Student: The target is a phage tail protein from bacteria, possibly just one domain of it. Its sequence is: MGLYNPPSVTVVETTSGTSTPTTVASSTTSGTILAANSSRRGATIWNDSTATLYLEFGATATTAAFTAKLSAGGYFEVPFRYTGVISGIWSAANGNALVRELT

The starting binder is an 84-residue miniprotein: DLVPYELIRRFKQRFRLRSLMAMVRRDKKPITISLNLIAEGDDLTLADLRDFFVSELRRRGRNATIELMRVSSERFHIYITIPQ

Backbone model:
Amino acid sequence: MGLYNPPSVTVVETTSGTSTPTTVASSTTSGTILAANSSRRGATIWNDSTATLYLEFGATATTAAFTAKLSAGGYFEVPFRYTGVISGIWSAANGNALVRELT
Amino acid sequence: DLVPYELIRRFKQRFRLRSLMAMVRRDKKPITISLNLIAEGDDLTLADLRDFFVSELRRRGRNATIELMRVSSERFHIYITIPQ
């Protein structure tokens, strides 16, 4: 076998030029925090409430089935290139999620 | 296939990171690795990241695509696909 036949590794450098702000009112029922967006490169979510925010990569969040659990004032950075829907549910309806979607 | 986890372990050993969020998906092809990181300090460069991952993947005999994005002086996003 040839030691002179290295694998092909391709590098792409990208940028994001746009940050779209939204504010999502807290709710004790599951709701959409971010709709699916094939152009999304990333996002940040602040739990600007006094309650716990449960986030789910998927259409429905519950307090037992979640991707991330944010205490009051908590911060979450969406994984790079996750473009699907993000849903959320709070333990009490007393604030907002502050969202920035990067494209 | 344990290469994604070996890459992450080596990455954490090589660089000083304030934080790292990693998501690996290896139950389908291509295997994908998503990394959101904050470097300790502001001297890490895209070239450092390129050189590290290219070297590590080549040593392991893996074809791959690496997408790199510098978000700020200390924040980087990395997405690696291994079609294997």

Which part of the target are we looking at?

Tutor: The site takes in Pro7 to Ser16, much of it a strand, and Glu77 to Tyr82, mostly loop, along with Arg41, Phe57 and Thr67. Every structure and binding effect here is a computed prediction, however plausible, and none is measured.

Student: What does Asn63Ser do to the binder?

Tutor: Asn63 lies in a loop, with no known partners because the starting design has no reliable placement on the target. The mutation is predicted to be harmless but no help. The placement stays uncertain, and the starting design remains the current lead.

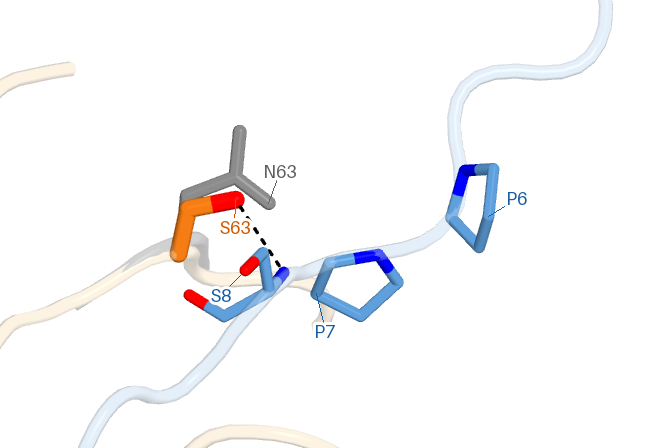
Asn63Ser near the target's Pro6, Pro7 and Ser8, with the old side chain gray, the new one orange and target residues blue. Only one of the repeated predictions is pictured each time, with dashes for its possible hydrogen bonds; the text follows the consensus of the predictions, so the two can differ.

Student: And Leu57Glu with Tyr79Phe?

Tutor: These sit in the binder's second helix and fourth strand, again without assignable contacts. The mutant ranks about the same and still has no settled position, so neither mutation is kept.

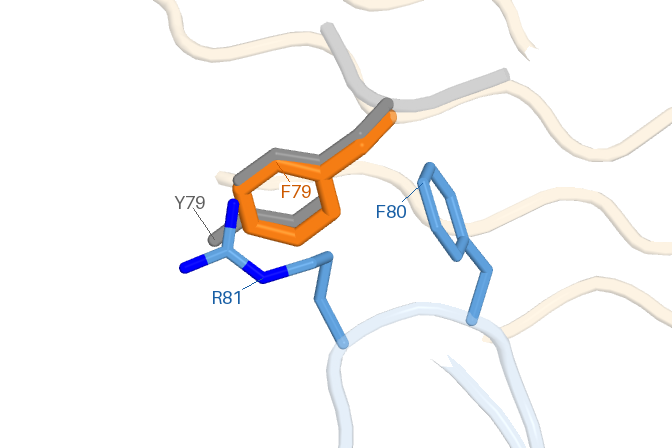
Tyr79Phe beside the target's Phe80 and Arg81.

Student: What about Met23Ser?

Tutor: Met23 is in the binder's first strand, its partners unknown. Serine is predicted to impair binding. Losing a hydrophobic side chain may matter, but without a dependable pose, contacts cannot tell us.

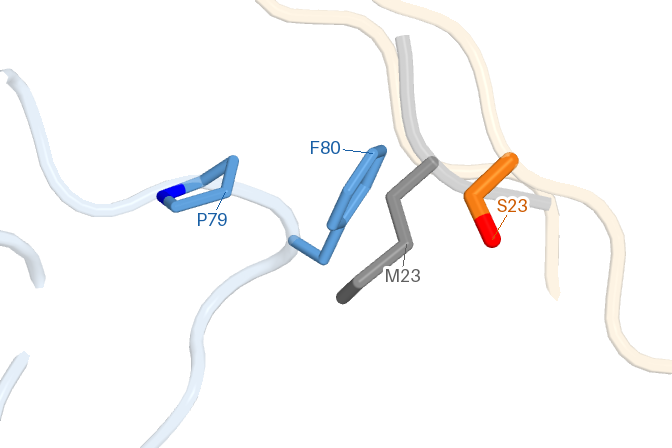
Met23Ser near the target's Pro79 and Phe80.

Student: Suppose we combine Asn36Ile and Tyr79Ile?

Tutor: They lie in the binder's second and fourth strands, with no established contacts. The pair is expected to hurt. The mutant is no more clearly placed, so the cause is open, and the starting design stays.

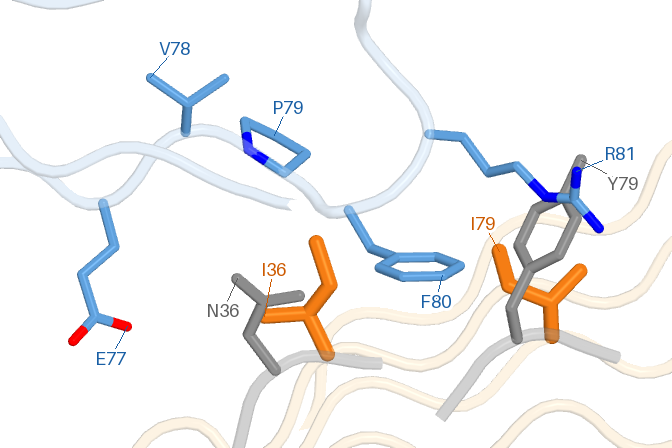
Asn36Ile and Tyr79Ile with the target's Glu77 through Arg81.

Student: How about Leu46Met, Leu68Met and His77Asn?

Tutor: These are in the binder's second helix, third strand and fourth strand, all without defined partners. Together they are predicted to improve binding, and this mutant becomes the current lead. A credible pose appears: Met46 rests against the target's Glu13, and Asn77 against its Phe80. Met68 meets the target's Val11 and forms backbone hydrogen bonds with Val12 and Thr14, pairing strand with strand. Any residue has a backbone, so methionine's role, if any, may be a flexible fit. No single mutation can take the credit.

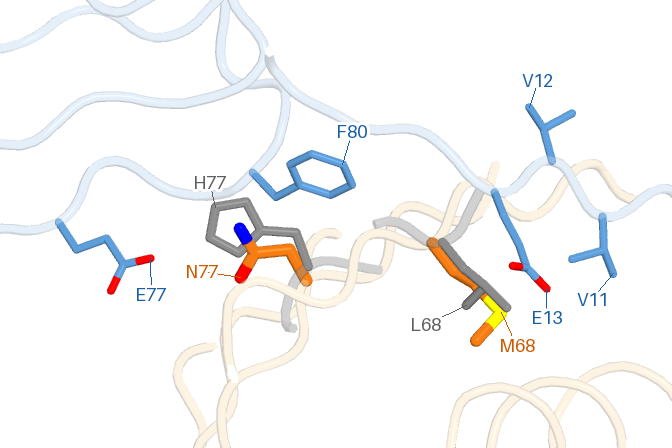
Leu68Met and His77Asn with the target's Val11, Val12, Glu13, Glu77 and Phe80.

Student: From there, what do Ser34Gly and Met46Ala do?

Tutor: Ser34, in the binder's second strand, hydrogen-bonds to the backbone of the target's Phe80, while Met46 contacts its Glu13. The mutant is predicted to bind far more weakly and loses its defined pose. Glycine removes the hydroxyl and tends to loosen strands, and alanine has little reach, so either could be responsible.

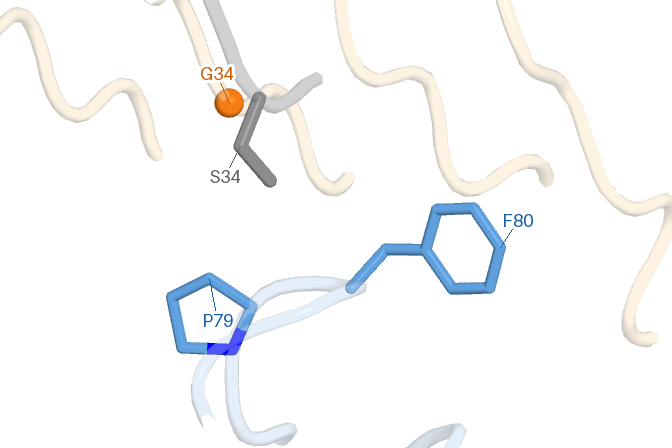
Ser34Gly beside the target's Pro79 and Phe80.

Student: And Ser34Asp, Leu35Met and Arg58Tyr together?

Tutor: Ser34 has that hydrogen bond, neighbouring Leu35 only grazes the target's Phe80, and Arg58, in the second helix, lies against the target's Pro7. This ranks far worse, with no trustworthy placement. Aspartate cannot normally donate a hydrogen bond as serine does, which may contribute, though the other mutations could too.

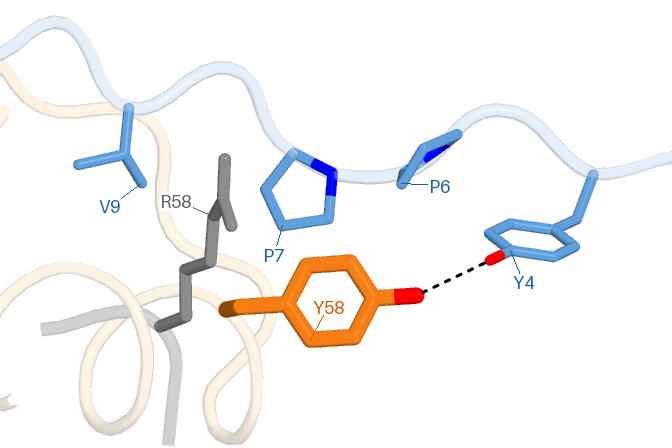
Arg58Tyr near the target's Tyr4, Pro6, Pro7 and Val9.

Student: What happens with Met21Ile and Arg50Ser?

Tutor: The binder's Met21, in the first strand, touches the target's Pro79, and Arg50, in the second helix, covers its Val11. The pair is predicted to impair binding severely, and the pose becomes uncertain. Both replacements are shorter, so perhaps they no longer reach those nonpolar surfaces.

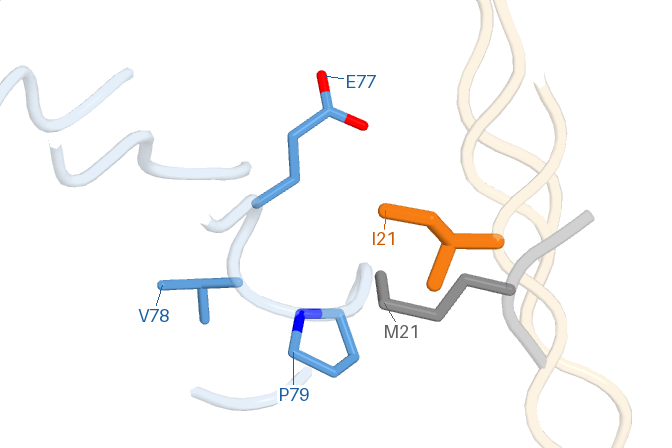
Met21Ile beside the target's Glu77, Val78 and Pro79.

Student: How does Met21Gln fare with Leu57Tyr and Glu67Gln?

Tutor: Met21 meets the target's Pro79, and Leu57 its Val9. Glu67, in the binder's third strand, hydrogen-bonds to the target's Thr14, nestles against Phe80 and forms salt bridges with Arg41 and Arg81. The combination is expected to hurt badly, leaving no clear pose. Neutral glutamine cannot make those salt bridges, a plausible cost, but two hydrophobic contacts change as well.

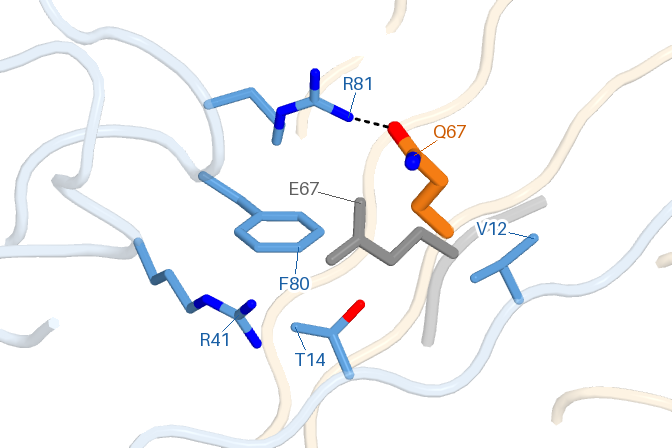
Glu67Gln among the target's Val12, Thr14, Arg41, Phe80 and Arg81.

Student: What of Ser34Thr with Asn63Ser?

Tutor: Both original side chains hydrogen-bond to target backbone, Ser34 at Phe80 and Asn63 at Ser8. The mutant ranks far worse and cannot be placed reliably. Threonine keeps a hydroxyl but its methyl might crowd the spot, while serine at 63 might fall short. Asn63Ser looked harmless earlier, but that design had no firm pose to lose.

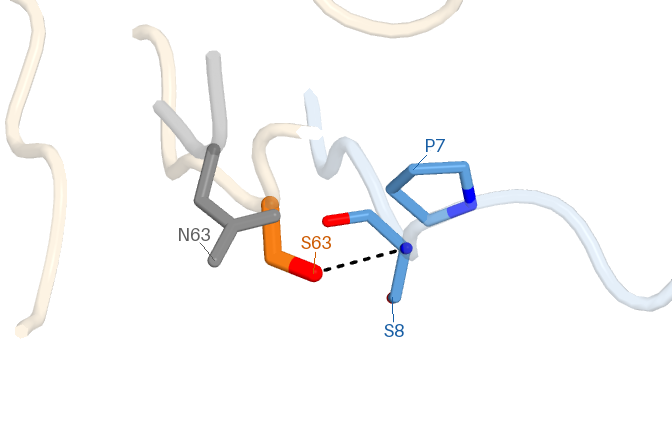
Asn63Ser beside the target's Pro7 and Ser8.

Student: And Asn36Trp alone?

Tutor: The binder's Asn36 lies against the target's Glu77 and Pro79, hydrogen-bonding to Glu77 and to the backbone of Val78 and Phe80. Tryptophan is predicted to be very harmful, and the pose dissolves. Here the effect belongs to one mutation. A small amide can both donate and accept hydrogen bonds, and a bulky ring probably cannot fit or replace that network.

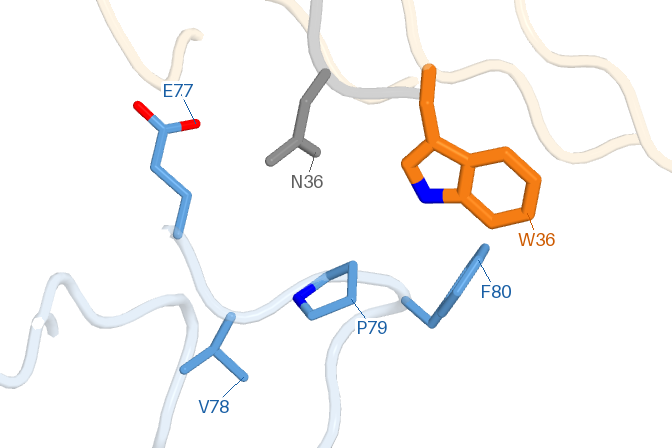
Asn36Trp with the target's Glu77, Val78, Pro79 and Phe80.

Student: What do Met46Arg and Arg62Tyr give?

Tutor: Met46 sits against the target's Glu13, and the binder's loop residue Arg62 brushes its Pro7, Ser8 and Val9. The mutant is predicted to bind more weakly. Yet Arg46 adds a salt bridge to Glu13, and Tyr62 keeps the same light touch. The contacts do not explain the decline, though an exposed salt bridge often gains little over contact with water.

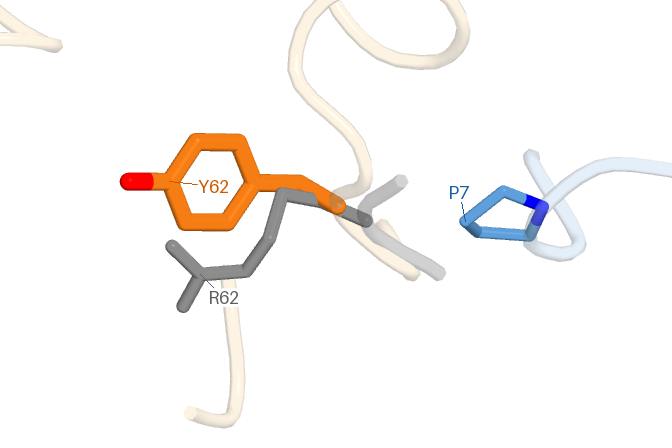
Arg62Tyr near the target's Pro7.

Student: And Met23Phe with Met46Lys?

Tutor: Met23 contacts the target's Phe57, Pro79 and Tyr82, and Met46 its Glu13. This ranks worse, so the current lead is unchanged. Lys46 forms a salt bridge with Glu13, but Phe23 keeps only Pro79, and the binder's Met68 loses the target's Val11. Lost nonpolar contact may outweigh the charge pairing, though we cannot separate the mutations.

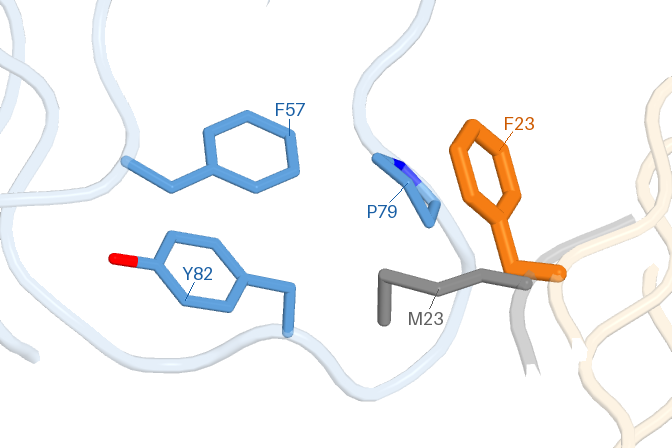
Met23Phe with the target's Phe57, Pro79 and Tyr82.

Student: What about Arg25Phe with Tyr79Phe?

Tutor: Arg25, in the binder's first strand, has no consistent partner, and Tyr79 lies against the target's Phe80 and Arg81. The mutant is predicted to bind far more tightly and becomes the current lead. Phe25 reaches the target's Phe57 and Tyr82, while Phe79 keeps tyrosine's contacts. The binder's Ser34 gains the target's Pro79, and Met23 gives up Tyr82. A new aromatic cluster around Phe25 is a likely reason, but dropping the hydroxyl at 79 may also help.

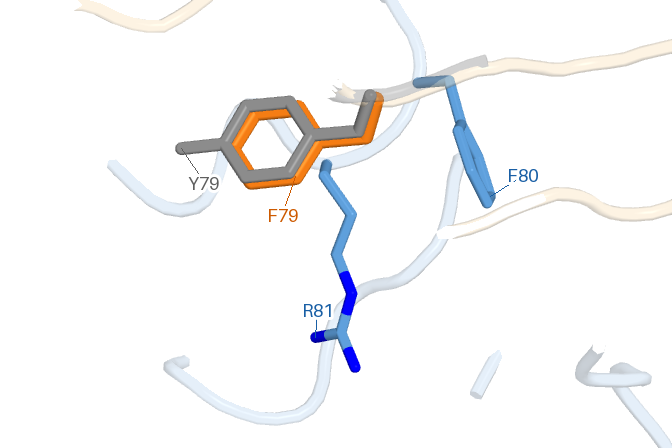
Tyr79Phe against the target's Phe80 and Arg81.

Student: What does Met23Phe do by itself in this design?

Tutor: Met23 now touches the target's Phe57 and Pro79. The mutation is predicted to be helpful and joins the current lead. Phenylalanine keeps both partners, and its rigid, flat ring probably fits them more snugly. Its earlier showing came with Lys46 and without Phe25 or Phe79, so the accompanying residues seem to matter.

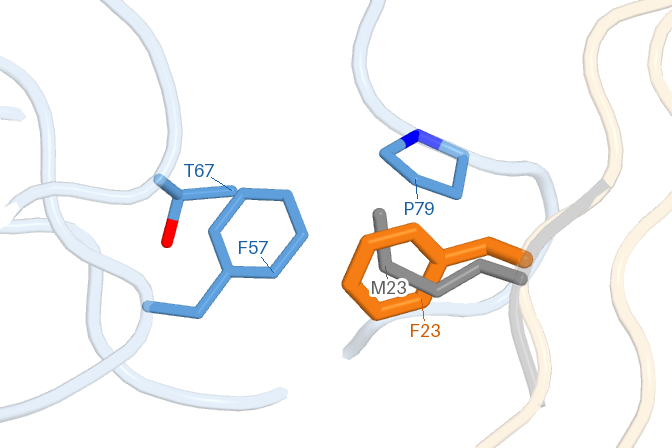
Met23Phe with the target's Phe57, Thr67 and Pro79.

Student: And Met69Gln, Arg75Asn and Phe79Glu?

Tutor: Met69, in the binder's third strand, spans the target's Thr14, Thr15, Ser16, Arg41 and Phe80. In the fourth strand, Arg75 skims the target's Glu77, and Phe79 meets its Phe80 and Arg81. The set is predicted to impair binding greatly, with no convincing pose left. Replacing hydrophobic side chains with polar ones around Phe80 is a likely cause, even with Arg81 nearby to attract a glutamate.

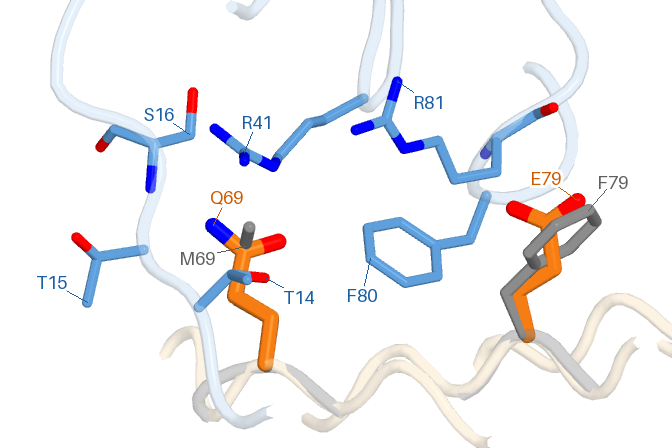
Met69Gln and Phe79Glu, overlaid on the current lead's pose, with the target's Thr14, Thr15, Ser16, Arg41, Phe80 and Arg81.

Student: How about Asn63Asp, Glu67Tyr and Asn77Ala?

Tutor: Asn63 hydrogen-bonds to the backbone of the target's Ser8, Glu67 engages its Thr14, Arg41, Phe80 and Arg81, and Asn77 touches its Phe80. The mutant ranks far worse, although it keeps a pose. Asp63 and Ala77 preserve their contacts. Tyr67 lies against the target's Val12, Phe80 and Arg81, but the salt bridges and the Thr14 hydrogen bond vanish, making it the main suspect. The binder's Ser34 also loses packing with the target's Pro79 and Phe80, and Asn36 with Glu77.

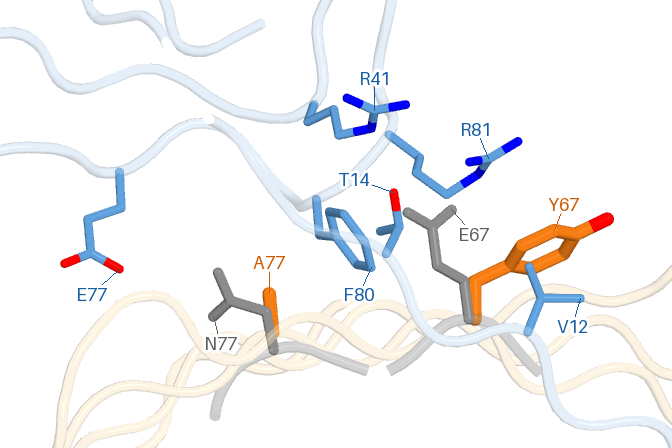
Glu67Tyr and Asn77Ala with the target's Val12, Thr14, Arg41, Glu77, Phe80 and Arg81.

Student: What do Thr32Ser and Thr81Val do?

Tutor: These threonines, in the binder's second and fourth strands, make no regular contact with the target. The pair is predicted to improve binding and is carried into the current lead. Neither new residue has a steady partner either. Elsewhere, Phe25 gains the target's Pro79, while Ser34 loses packing with its Phe80 and Met69 with its Arg41. The binder's sheet may shift subtly, but the contacts offer no clear explanation.

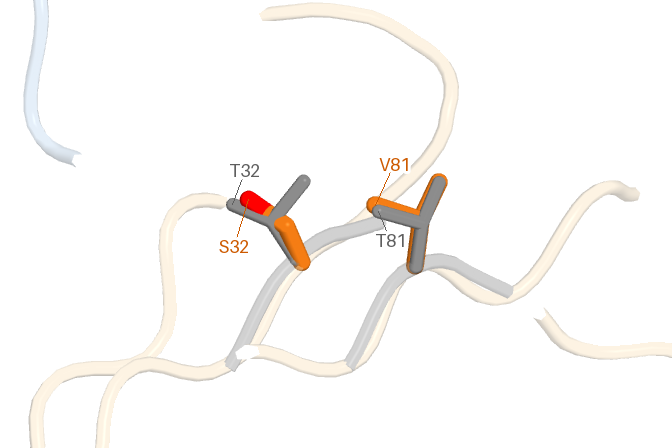
Thr32Ser and Thr81Val, with no target residue close enough to draw.

Student: And Arg58Lys?

Tutor: Arg58 rests on the target's Pro7. Lysine is predicted to be harmless, ranking about the same, and is not kept. It touches the target's Pro7 and Val9, suggesting that either long, positive side chain can serve.

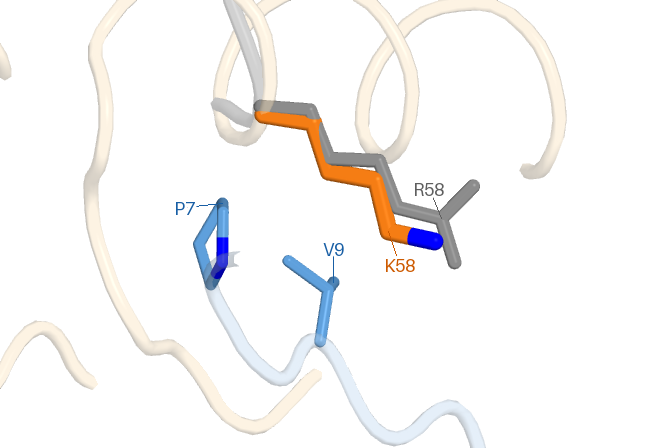
Arg58Lys beside the target's Pro7 and Val9.

Student: Which design comes out best overall?

Tutor: The current lead, carrying Met23Phe, Arg25Phe, Thr32Ser, Leu46Met, Leu68Met, His77Asn, Tyr79Phe and Thr81Val. It ranks far better than the start and has a confidently predicted interface. Its sequence is: DLVPYELIRRFKQRFRLRSLMAFVFRDKKPISISLNLIAEGDDLTMADLRDFFVSELRRRGRNATIEMMRVSSERFNIFIVIPQ

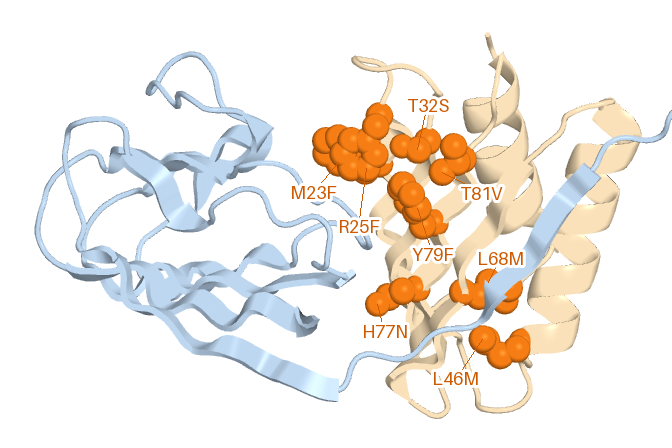
The final complex, with the target pale blue, the binder pale orange and side chains that differ from the start as orange spheres.

Student: So what does this target want from a binder?

Tutor: The predictions favor a strand, binder residues 64 to 68, pairing its backbone with the target's Ser8 to Thr14, with Asn63 adding a hydrogen bond at one end. The binder's Val54, Leu57, Ile66, Met68 and Arg50 cover the target's Val9 and Val11, while Met46 and Arg50 meet its Glu13.

They also favor hydrophobic cover for the other patch: the binder's Phe23 and Phe25 over the target's Phe57 and Pro79, Met21 beside Pro79, and Met69 and Phe79 at Phe80. Polar groups belong where they have partners, with the binder's small Ser34 and Asn36 bonding to the target's loop backbone, and acidic Glu67 facing its Arg41 and Arg81.

They argue against bulk at binder position 36. Less certainly, since those mutations come in groups, they disfavor replacing Ser34, removing the charge at 67, making 69 and 79 polar, or trading Met46 for a positive residue just to gain a salt bridge.